Tuning a minibinder against a carboxymuconolactone decarboxylase family protein

The starting design is an 86-residue minibinder that lays two helices against a mostly helical patch of its target, a carboxymuconolactone decarboxylase family protein from Actinophytocola sp. All structures and outcomes here are computed rather than measured.

Target sequence: MSEGGDTVPRVRPGRLRETGLLPQLVARVLGRRFGLRPLGLFLVLGRHRPLFRAWLLFSSRLLRGTVLTRREVELVILRVATARDCAYELDHHRRLAGRAGITDEELDHLRTGSSAPWAAREKVLLQAVEELHHARDVTDDTWAALRAHFPERAAIEICLLAGHYELLATTITTLRLPLDQPRGRVSRTRQVPRETPPPPP

Starting binder sequence: DDDDDDDDFEEILEIFEELMEEIMDEVEDADLDDEDLEDLEIFAAFIRAVLDGGDGSPALRKIRKPFRKLLRRVEALIRRLRRRRR

Modelled complex:
């Protein structure tokens, strides 16, 4: 089912007192960087303060300082997000795809599963992610092909990264996270919200 | 790091400083707990790391003074919270 912006979240995004400082700062900085209000995923997970710290450290290491390149990390994430049809993840990682060298044409191929002119290394990577998604394992042939291109540390990263984004898609769906909203712009023609948003019916 | 991310990193650091100051204003008089102290120590460590790397990037020169001011403010709050614990 779509994670459209009209869903009512099962866990409300936390306020400063409910999340503490770290989730608030991270959510606000990343929101501001992308023209969004504070990121809901961080404010929801941040309601569990000790778990949030562990999760942030773990997830950061999956994205930075990896054996996988930035492009390879984003290919894995986008493959999972398209396979799960997770709008929340797609919304955020489409923005990052261009910086990672992924073209709009390549994004379309990820969505359709069609053959694209992927490098040999990338074909094996995407095949492994598809098998992880559908079978929760990879075949011996796919494993052998993966190891012909990727060292052991990268193979570990692939498994954890793909699994983590499956976990996130499930969590996002289960908790009914809506898409993150654009920041309100202050402009001469658009009023500050009147503090009387929609009148009660 | 001299890759294509330098402009993005500078922007993130400017946003970080501005929003960190806002959070410090929000919590100046709040009852903060041990988990808040842990978060503040993470912030201080991050700020110190940025300051220690500042001479390696021209983009970071602009934020050095605001970051030093922020670090002193964060460290003062950490010291205050540690006194209250013991």
């Amino acid at each position: 089912m779509s994670e459209g912006g009209d869903t009512v979240p099962r866990v409300r995004p936390g306020r400063l007192r409910e999340t503490g400082l770290l989730p608030q700062l991270v959510a606000r900085v990343l929101g501001r960087r992308f023209g969004l209000r504070p990121l809901g995923l961080f404010l929801v997970l941040g309601r569990h303060r000790p778990l949030f710290r562990a999760w942030l450290l773990f997830s950061s290491r999956l994205l930075r300082g990896t054996v996988l390149t930035r492009r390879e990390v984003e290919l894995v994430i986008l493959r999972v997000a398209t396979a799960r049809d997770c709008a929340y993840e797609l919304d955020h990682h489409r923005r990052l795809a261009g910086r990672a060298g992924i073209t709009d044409e390549e994004l379309d191929h990820l969505r359709t599963g069609s053959s694209a002119p992927w490098a040999a290394r990338e074909k094996v990577l995407l095949q492994a992610v598809e098998e992880l998604h559908h079978a929760r394992d990879v075949t011996d042939d796919t494993w052998a092909a993966l190891r012909a291109h990727f060292p052991e540390r990268a193979a570990i990263e692939i498994c954890l990264l793909a699994g983590h984004y499956e976990l996130l898609a499930t969590t996002i769906t289960t908790l009914r996270l809506p898409l993150d909203q654009p920041r309100g712009r202050v402009s001469r023609t658009r009023q500050v919200p009147r503090e009387t948003p929609p009148p009660p019916p | 790091d001299d890759d294509d991310d330098d402009d993005d990193f500078e922007e993130i650091l400017e946003i970080f400083e501005e929003l960190m100051e806002e959070i410090m204003d929000e919590v100046e008089d709040a009852d903060l707990d041990d988990e808040d102290l842990e978060d503040l120590e993470i912030f201080a460590a991050f700020i110190r790391a940025v300051l220690d790397g500042g001479d390696g990037s021209p983009a970071l020169r602009k934020i050095r003074k605001p970051f030093r001011k922020l670090l002193r403010r964060v460290e003062a709050l950490i010291r205050r919270l540690r006194r209250r614990r013991r």

The binder's first helix rests I15, F16, L19, M20 and I23 on the surface around target L25 and V29. Its second helix brings L40 and F43 to the patch formed by target L21 and L22. Around this greasy centre, acidic binder residues form salt bridges with target arginines. Each mutant is built on the best design so far and compared with it.

1. M20Q replaces a first-helix methionine that leans on target L25. Is the effect on predicted affinity positive, negative or null? Negative, most likely. The glutamine finds no lasting contact, and binder D39 loses its hydrogen bonds to the target backbone. A polar amide is probably a poor partner for leucine, and the starting design stays.

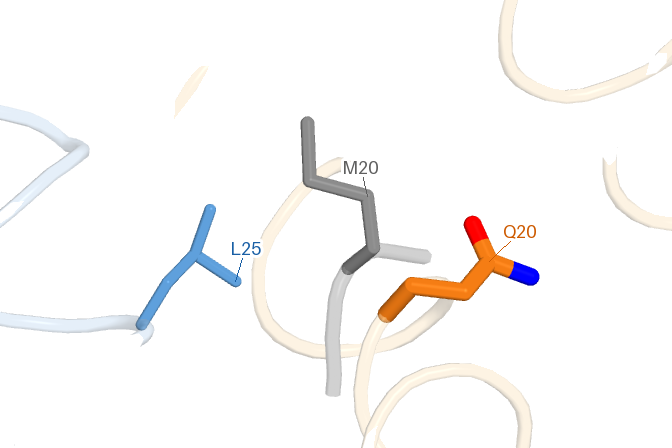
M20Q beside target L25, with the old side chain in gray, the new one in orange and target residues in blue. Here and below, any dashes link polar atoms that lie close in one sampled model; the text follows the consensus of the predictions, so the two can differ.

2. E26N+D39S changes one acid on each helix. Binder E26 pairs with target R28, while D39 pairs with target R53, touches L22 and hydrogen-bonds to the backbone of L21 and L22. Does this mutant retain less predicted affinity? Yes, far less. It cannot be placed on the target with any certainty. Serine may be too short to replace the aspartate's bonds, but either mutation could be responsible.

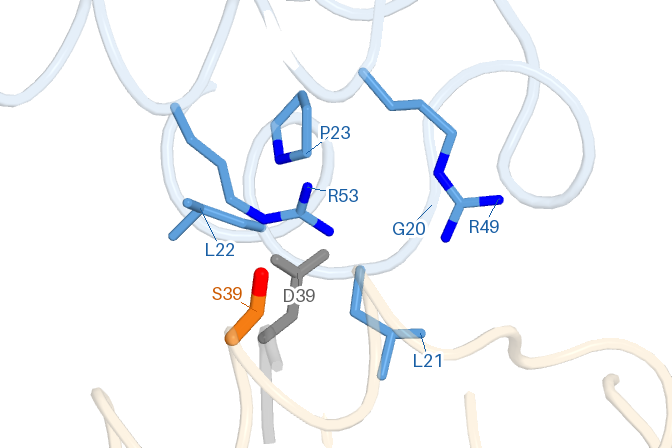
D39S, overlaid on the earlier pose, with target L21, L22, R49 and R53.

3. E38Q+D39L alters two second-helix acids that pair with target R53, one of which also holds the target backbone. Is this predicted to be a stronger binder? No, a much weaker one. Binder L39 touches target L21 and L22, Q38 has no stable partner, and the binder shifts. Leucine's side chain cannot form hydrogen bonds, a plausible cause, though two charges also disappear.

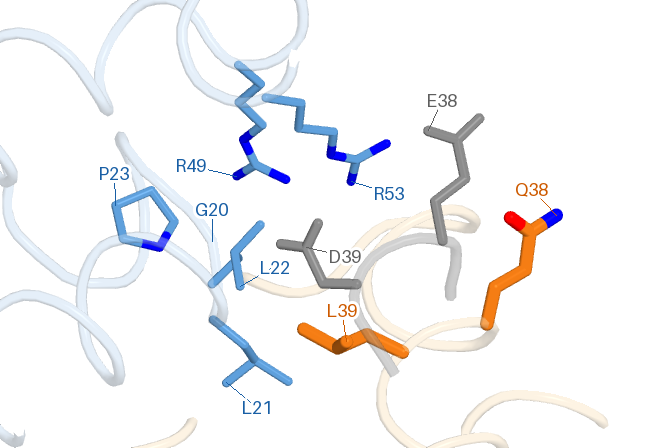
E38Q+D39L with target L21, L22, R49 and R53.

4. E11D+E35L affects both helices. Binder E11 lies against target R33 in a salt bridge. E35 does the same with target R49 and also has a backbone hydrogen bond to R53. Should this pair be carried forward? No, it seems to undermine predicted binding severely. No reliable bound arrangement emerges. Shortening one acid and removing another may loosen two attachments at once.

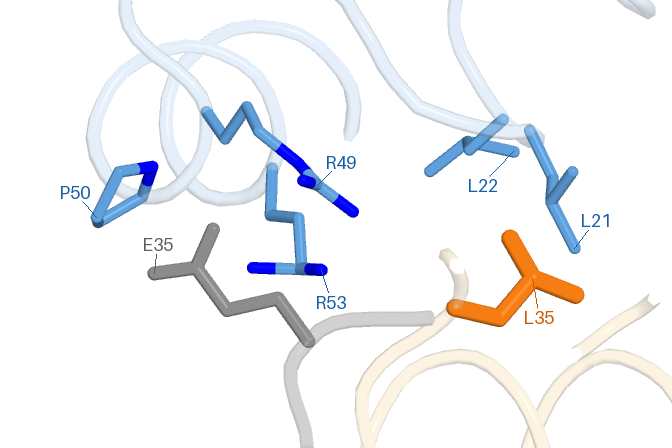
E35L, overlaid on the earlier pose, with target R49, P50 and R53.

5. I15N+M20L changes two first-helix residues: I15, which nestles among target V29, R32 and R33, and M20, which meets target L25. Does the binder become less sticky in the prediction? Yes, much less. N15 keeps only target R32, L20 makes no consistent contact, and binder E11 lets go of target R33. Lost hydrophobic packing at either position could explain it.

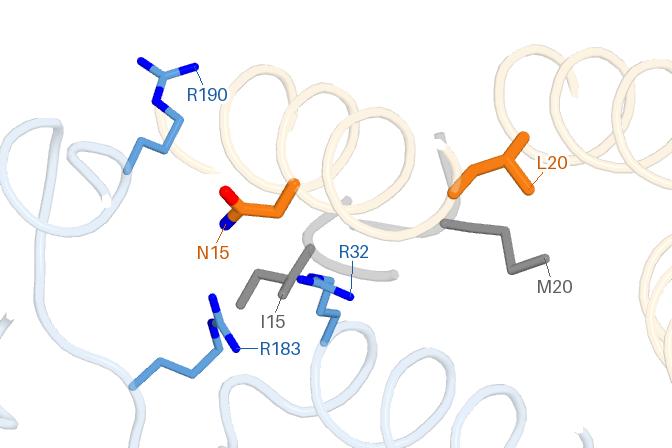
I15N+M20L, with the old binder overlaid on the new pose, and target R32, R183 and R190.

6. D39R+I42M replaces the aspartate that holds the target's backbone and R53, along with a second-helix isoleucine that grazes target L22. Is the predicted effect positive, negative or null? Strongly negative, most likely. The binder finds no convincing placement. Arginine probably cannot take over the backbone bonds and may repel target R53, although I42M could contribute too.

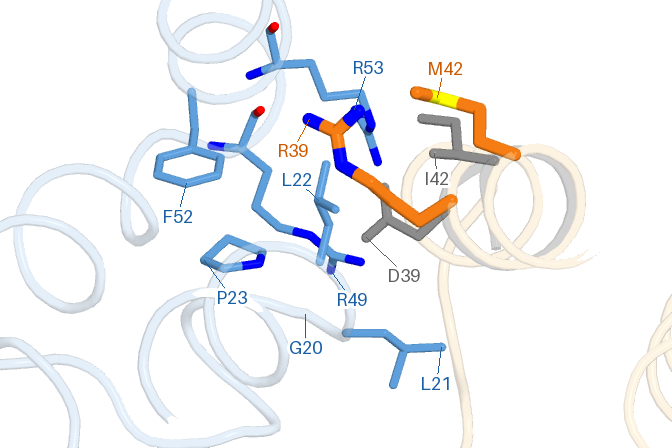
D39R+I42M, overlaid on the earlier pose, with target L21, L22, R49 and R53.

7. E11W+E38F puts aromatic rings where binder glutamates pair with target R33 and R53, respectively. Does this mutant retain less predicted affinity than the best design so far? Yes, it retains less. W11 lies against target R32 and R33, and F38 against target R53. The new packing apparently does not make up for the two salt bridges it replaces.

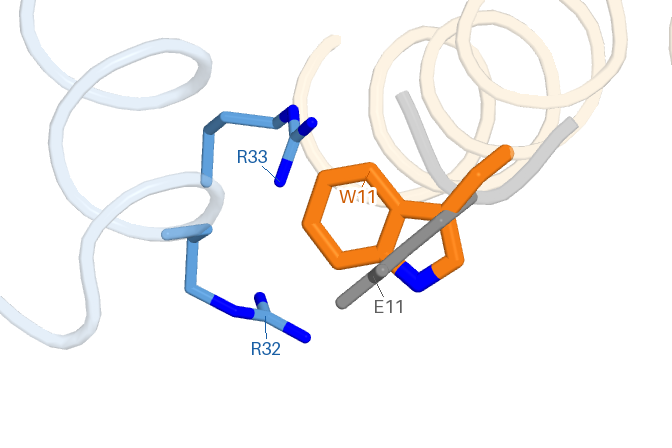
E11W with target R32 and R33.

8. L40T changes a second-helix leucine that rests on target L21. Is the mutant expected to bind more strongly? No, more weakly. Threonine only brushes that leucine, and the design falls behind despite a new salt bridge from binder D31 to target R17. This spot seems to need a longer hydrophobic side chain.

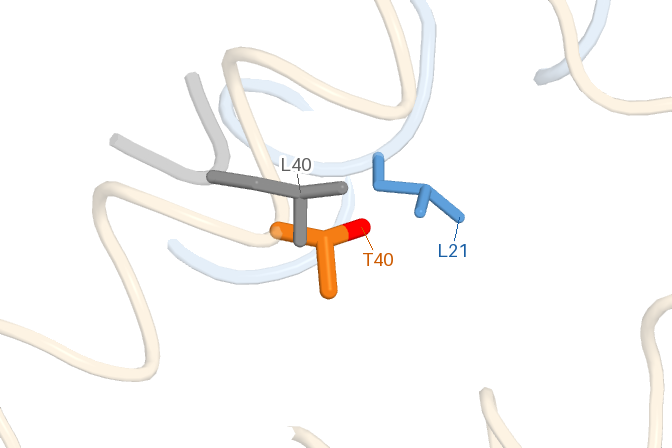
L40T with target L21.

9. D5S replaces an acid near the binder's N-terminus that pairs with target R70. Should it go into the next round? It is optional, as predicted binding seems unaffected. Serine makes no regular contact, which suggests that this outlying salt bridge adds little. The starting design remains the best so far.

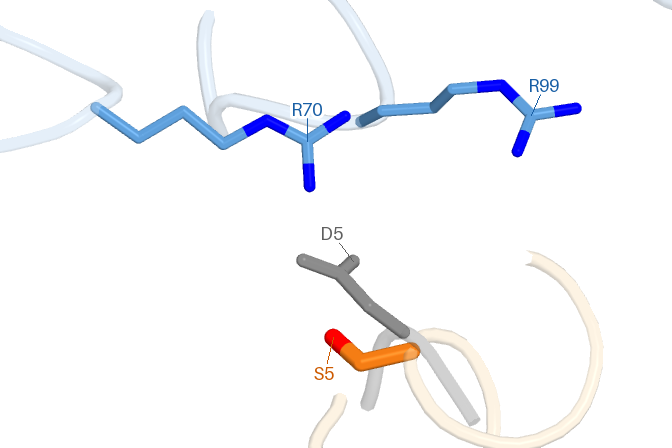
D5S with target R70 and R99.

10. D8E+V27S alters opposite ends of the first helix, where D8 bridges target R33 and R99 and V27 touches target L16. Does the modelled binder become less sticky? Yes, far less. Its position becomes too uncertain to read contacts from. Serine may give up a useful hydrophobic contact, but this mutant cannot separate that from the longer acid.

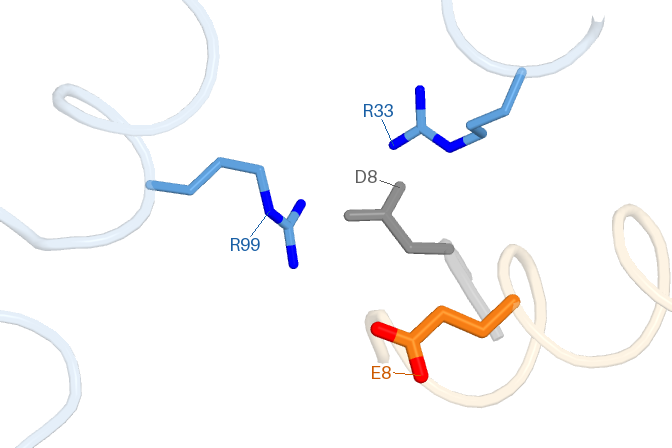
D8E, overlaid on the earlier pose, with target R33 and R99.

11. L19T replaces a leucine in the middle of the first helix that sits against target R28 and V29. Is it positive, negative or null for predicted affinity? Positive, most likely. Threonine keeps both contacts, adds target L25 and hydrogen-bonds to target R32, which also gains a salt bridge from binder E22. A methyl and a hydroxyl seem well suited to this border between greasy and charged surface. L19T is carried forward.

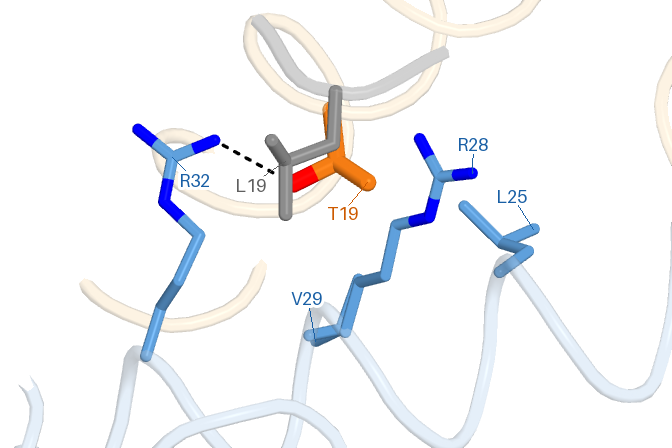
L19T with target L25, R28, V29 and R32.

12. D8E+F16Y lengthens the acid between target R33 and R99 and adds a hydroxyl to the ring on target L25. Does it retain less predicted affinity than the L19T design? No, about the same. E8 keeps both salt bridges and Y16 keeps the ring's contact. This makes V27S the likelier culprit in mutant 10, though the background differs. Neither mutation is kept.

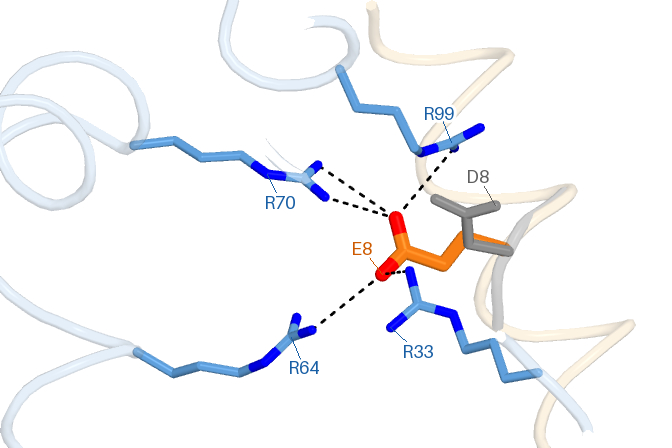
D8E with target R33, R64, R70 and R99.

13. E26L swaps the first-helix glutamate paired with target R28 for leucine. Is this a stronger binder in the prediction? No, it is weaker. Leucine hardly reaches the arginine, and the other contacts are unchanged, so the missing salt bridge is the likely cause.

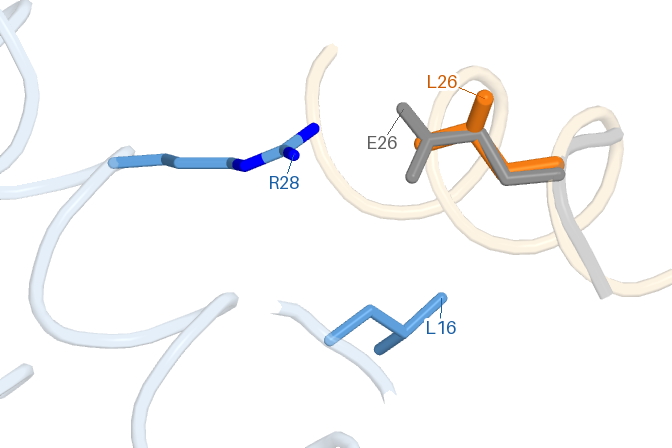
E26L with target L16 and R28.

14. E35R reverses the charge of a second-helix residue that pairs with target R49 and has a backbone hydrogen bond to target R53. Should it be carried forward? It is optional, since computed binding seems unchanged. The arginine lies against target R49 despite their like charges and keeps the backbone bond. Binder D39 loses its hydrogen bonds to the target backbone, but a new salt bridge from binder D31 to target R17 may compensate. E35 stays.

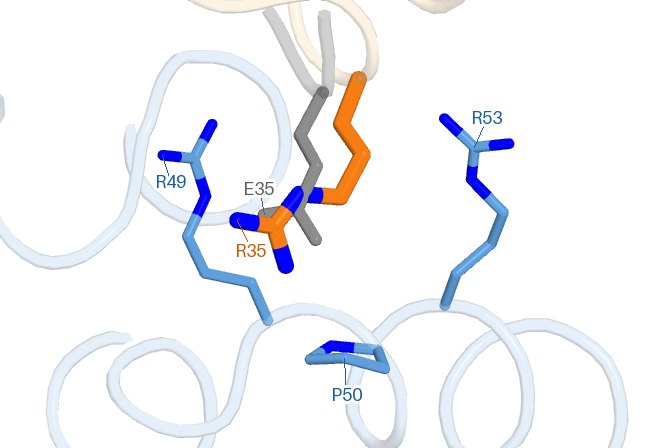
E35R with target R49, P50 and R53.

15. E38K puts a positive charge where a second-helix glutamate pairs with target R53. Is the binder expected to become less sticky? No, about equally sticky. Lysine lies alongside that arginine, while binder E35 switches its salt bridge from target R49 to R53. The switch may be why the acid at 38 is dispensable. E38K is not kept.

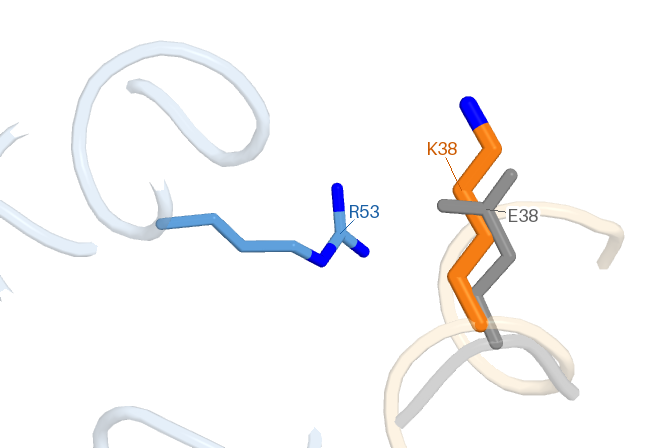
E38K with target R53.

16. I15S shrinks the first-helix isoleucine lodged among target V29, R32 and R33. Is the effect on predicted affinity positive, negative or null? Negative, most likely. Serine hydrogen-bonds to the backbone of target V29 and still touches R32, but no longer packs against V29 or R33. As with I15N, a polar group seems a poor substitute for hydrophobic bulk.

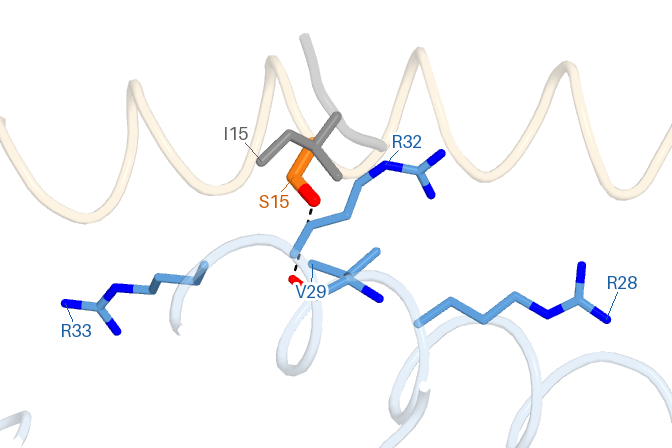
I15S with target R28, V29, R32 and R33.

17. E38I+F43I changes two second-helix residues: the glutamate paired with target R53 and the phenylalanine covering target L21, L22 and L25. Does this mutant retain less predicted affinity? No, it holds more. I38 rests on target R53, which now pairs with binder E35, and I43 keeps target L22 and L25. Binder I12 and I23 also gain contacts with target R33 and R28, respectively. The smaller residue at 43 may let the helices settle better, but neither mutation can be credited alone. Both are carried forward.

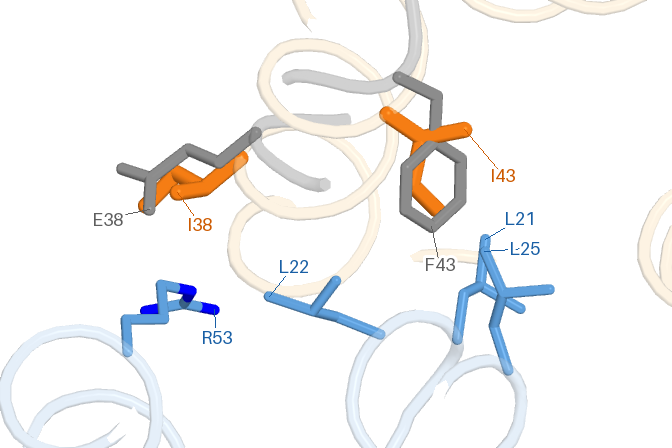
E38I+F43I with target L21, L22, L25 and R53.

18. D5E+I23L changes two first-helix residues: D5, paired with target R70, and I23, set against target Q24, L25 and R28. Is this predicted to be a stronger binder? No, it binds about as well. L23 additionally reaches target L16 and L21, while E5 only skims target R70. The changes may offset each other, or both may matter little. Neither is kept.

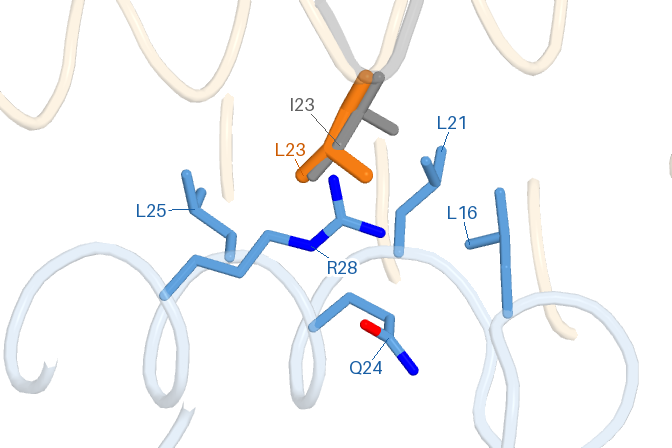
I23L with target L16, L21, Q24, L25 and R28.

The best design overall carries L19T+E38I+F43I. It is predicted to bind far better than the starting design, and its interface is modelled with confidence.

Final binder sequence: DDDDDDDDFEEILEIFEETMEEIMDEVEDADLDDEDLIDLEIIAAFIRAVLDGGDGSPALRKIRKPFRKLLRRVEALIRRLRRRRR

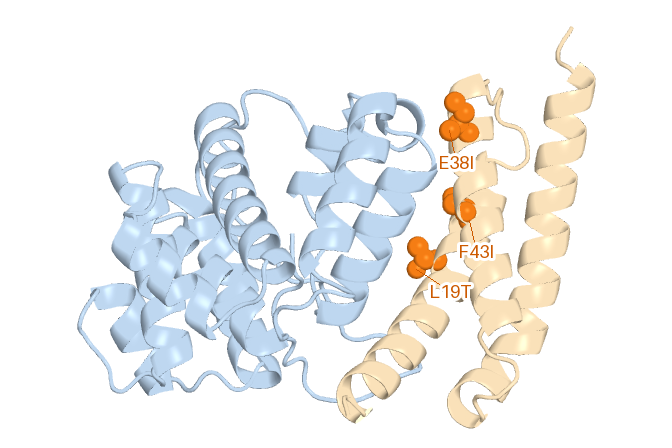
The final complex, with the target in pale blue, the binder in pale orange and the side chains changed by L19T+E38I+F43I as orange spheres.

So what does this target want from a binder? The predictions favor hydrophobic cover for target L21, L22, L25 and V29, supplied by binder I15, M20 and L40 with help from positions 16, 23 and 43. Polar replacements at 15, 20 and 40 are best avoided, and probably at 27 too. Bigger is not always better: threonine is favored at binder position 19, where it can both pack and hydrogen-bond, and isoleucines at 38 and 43 are favored as a pair.

Among the binder's acids, the predictions favor keeping E26 opposite target R28, and D39 beside target R53 and the backbone of L21 and L22. Every mutant that replaces D39 fares far worse, and both that replace E11 also lose ground, though each carries a second mutation. Acids at binder positions 5, 35 and 38 look individually dispensable. Overall, the predictions favor a snug hydrophobic centre, with acids at 26 and probably 11 and 39 holding the arginines around it.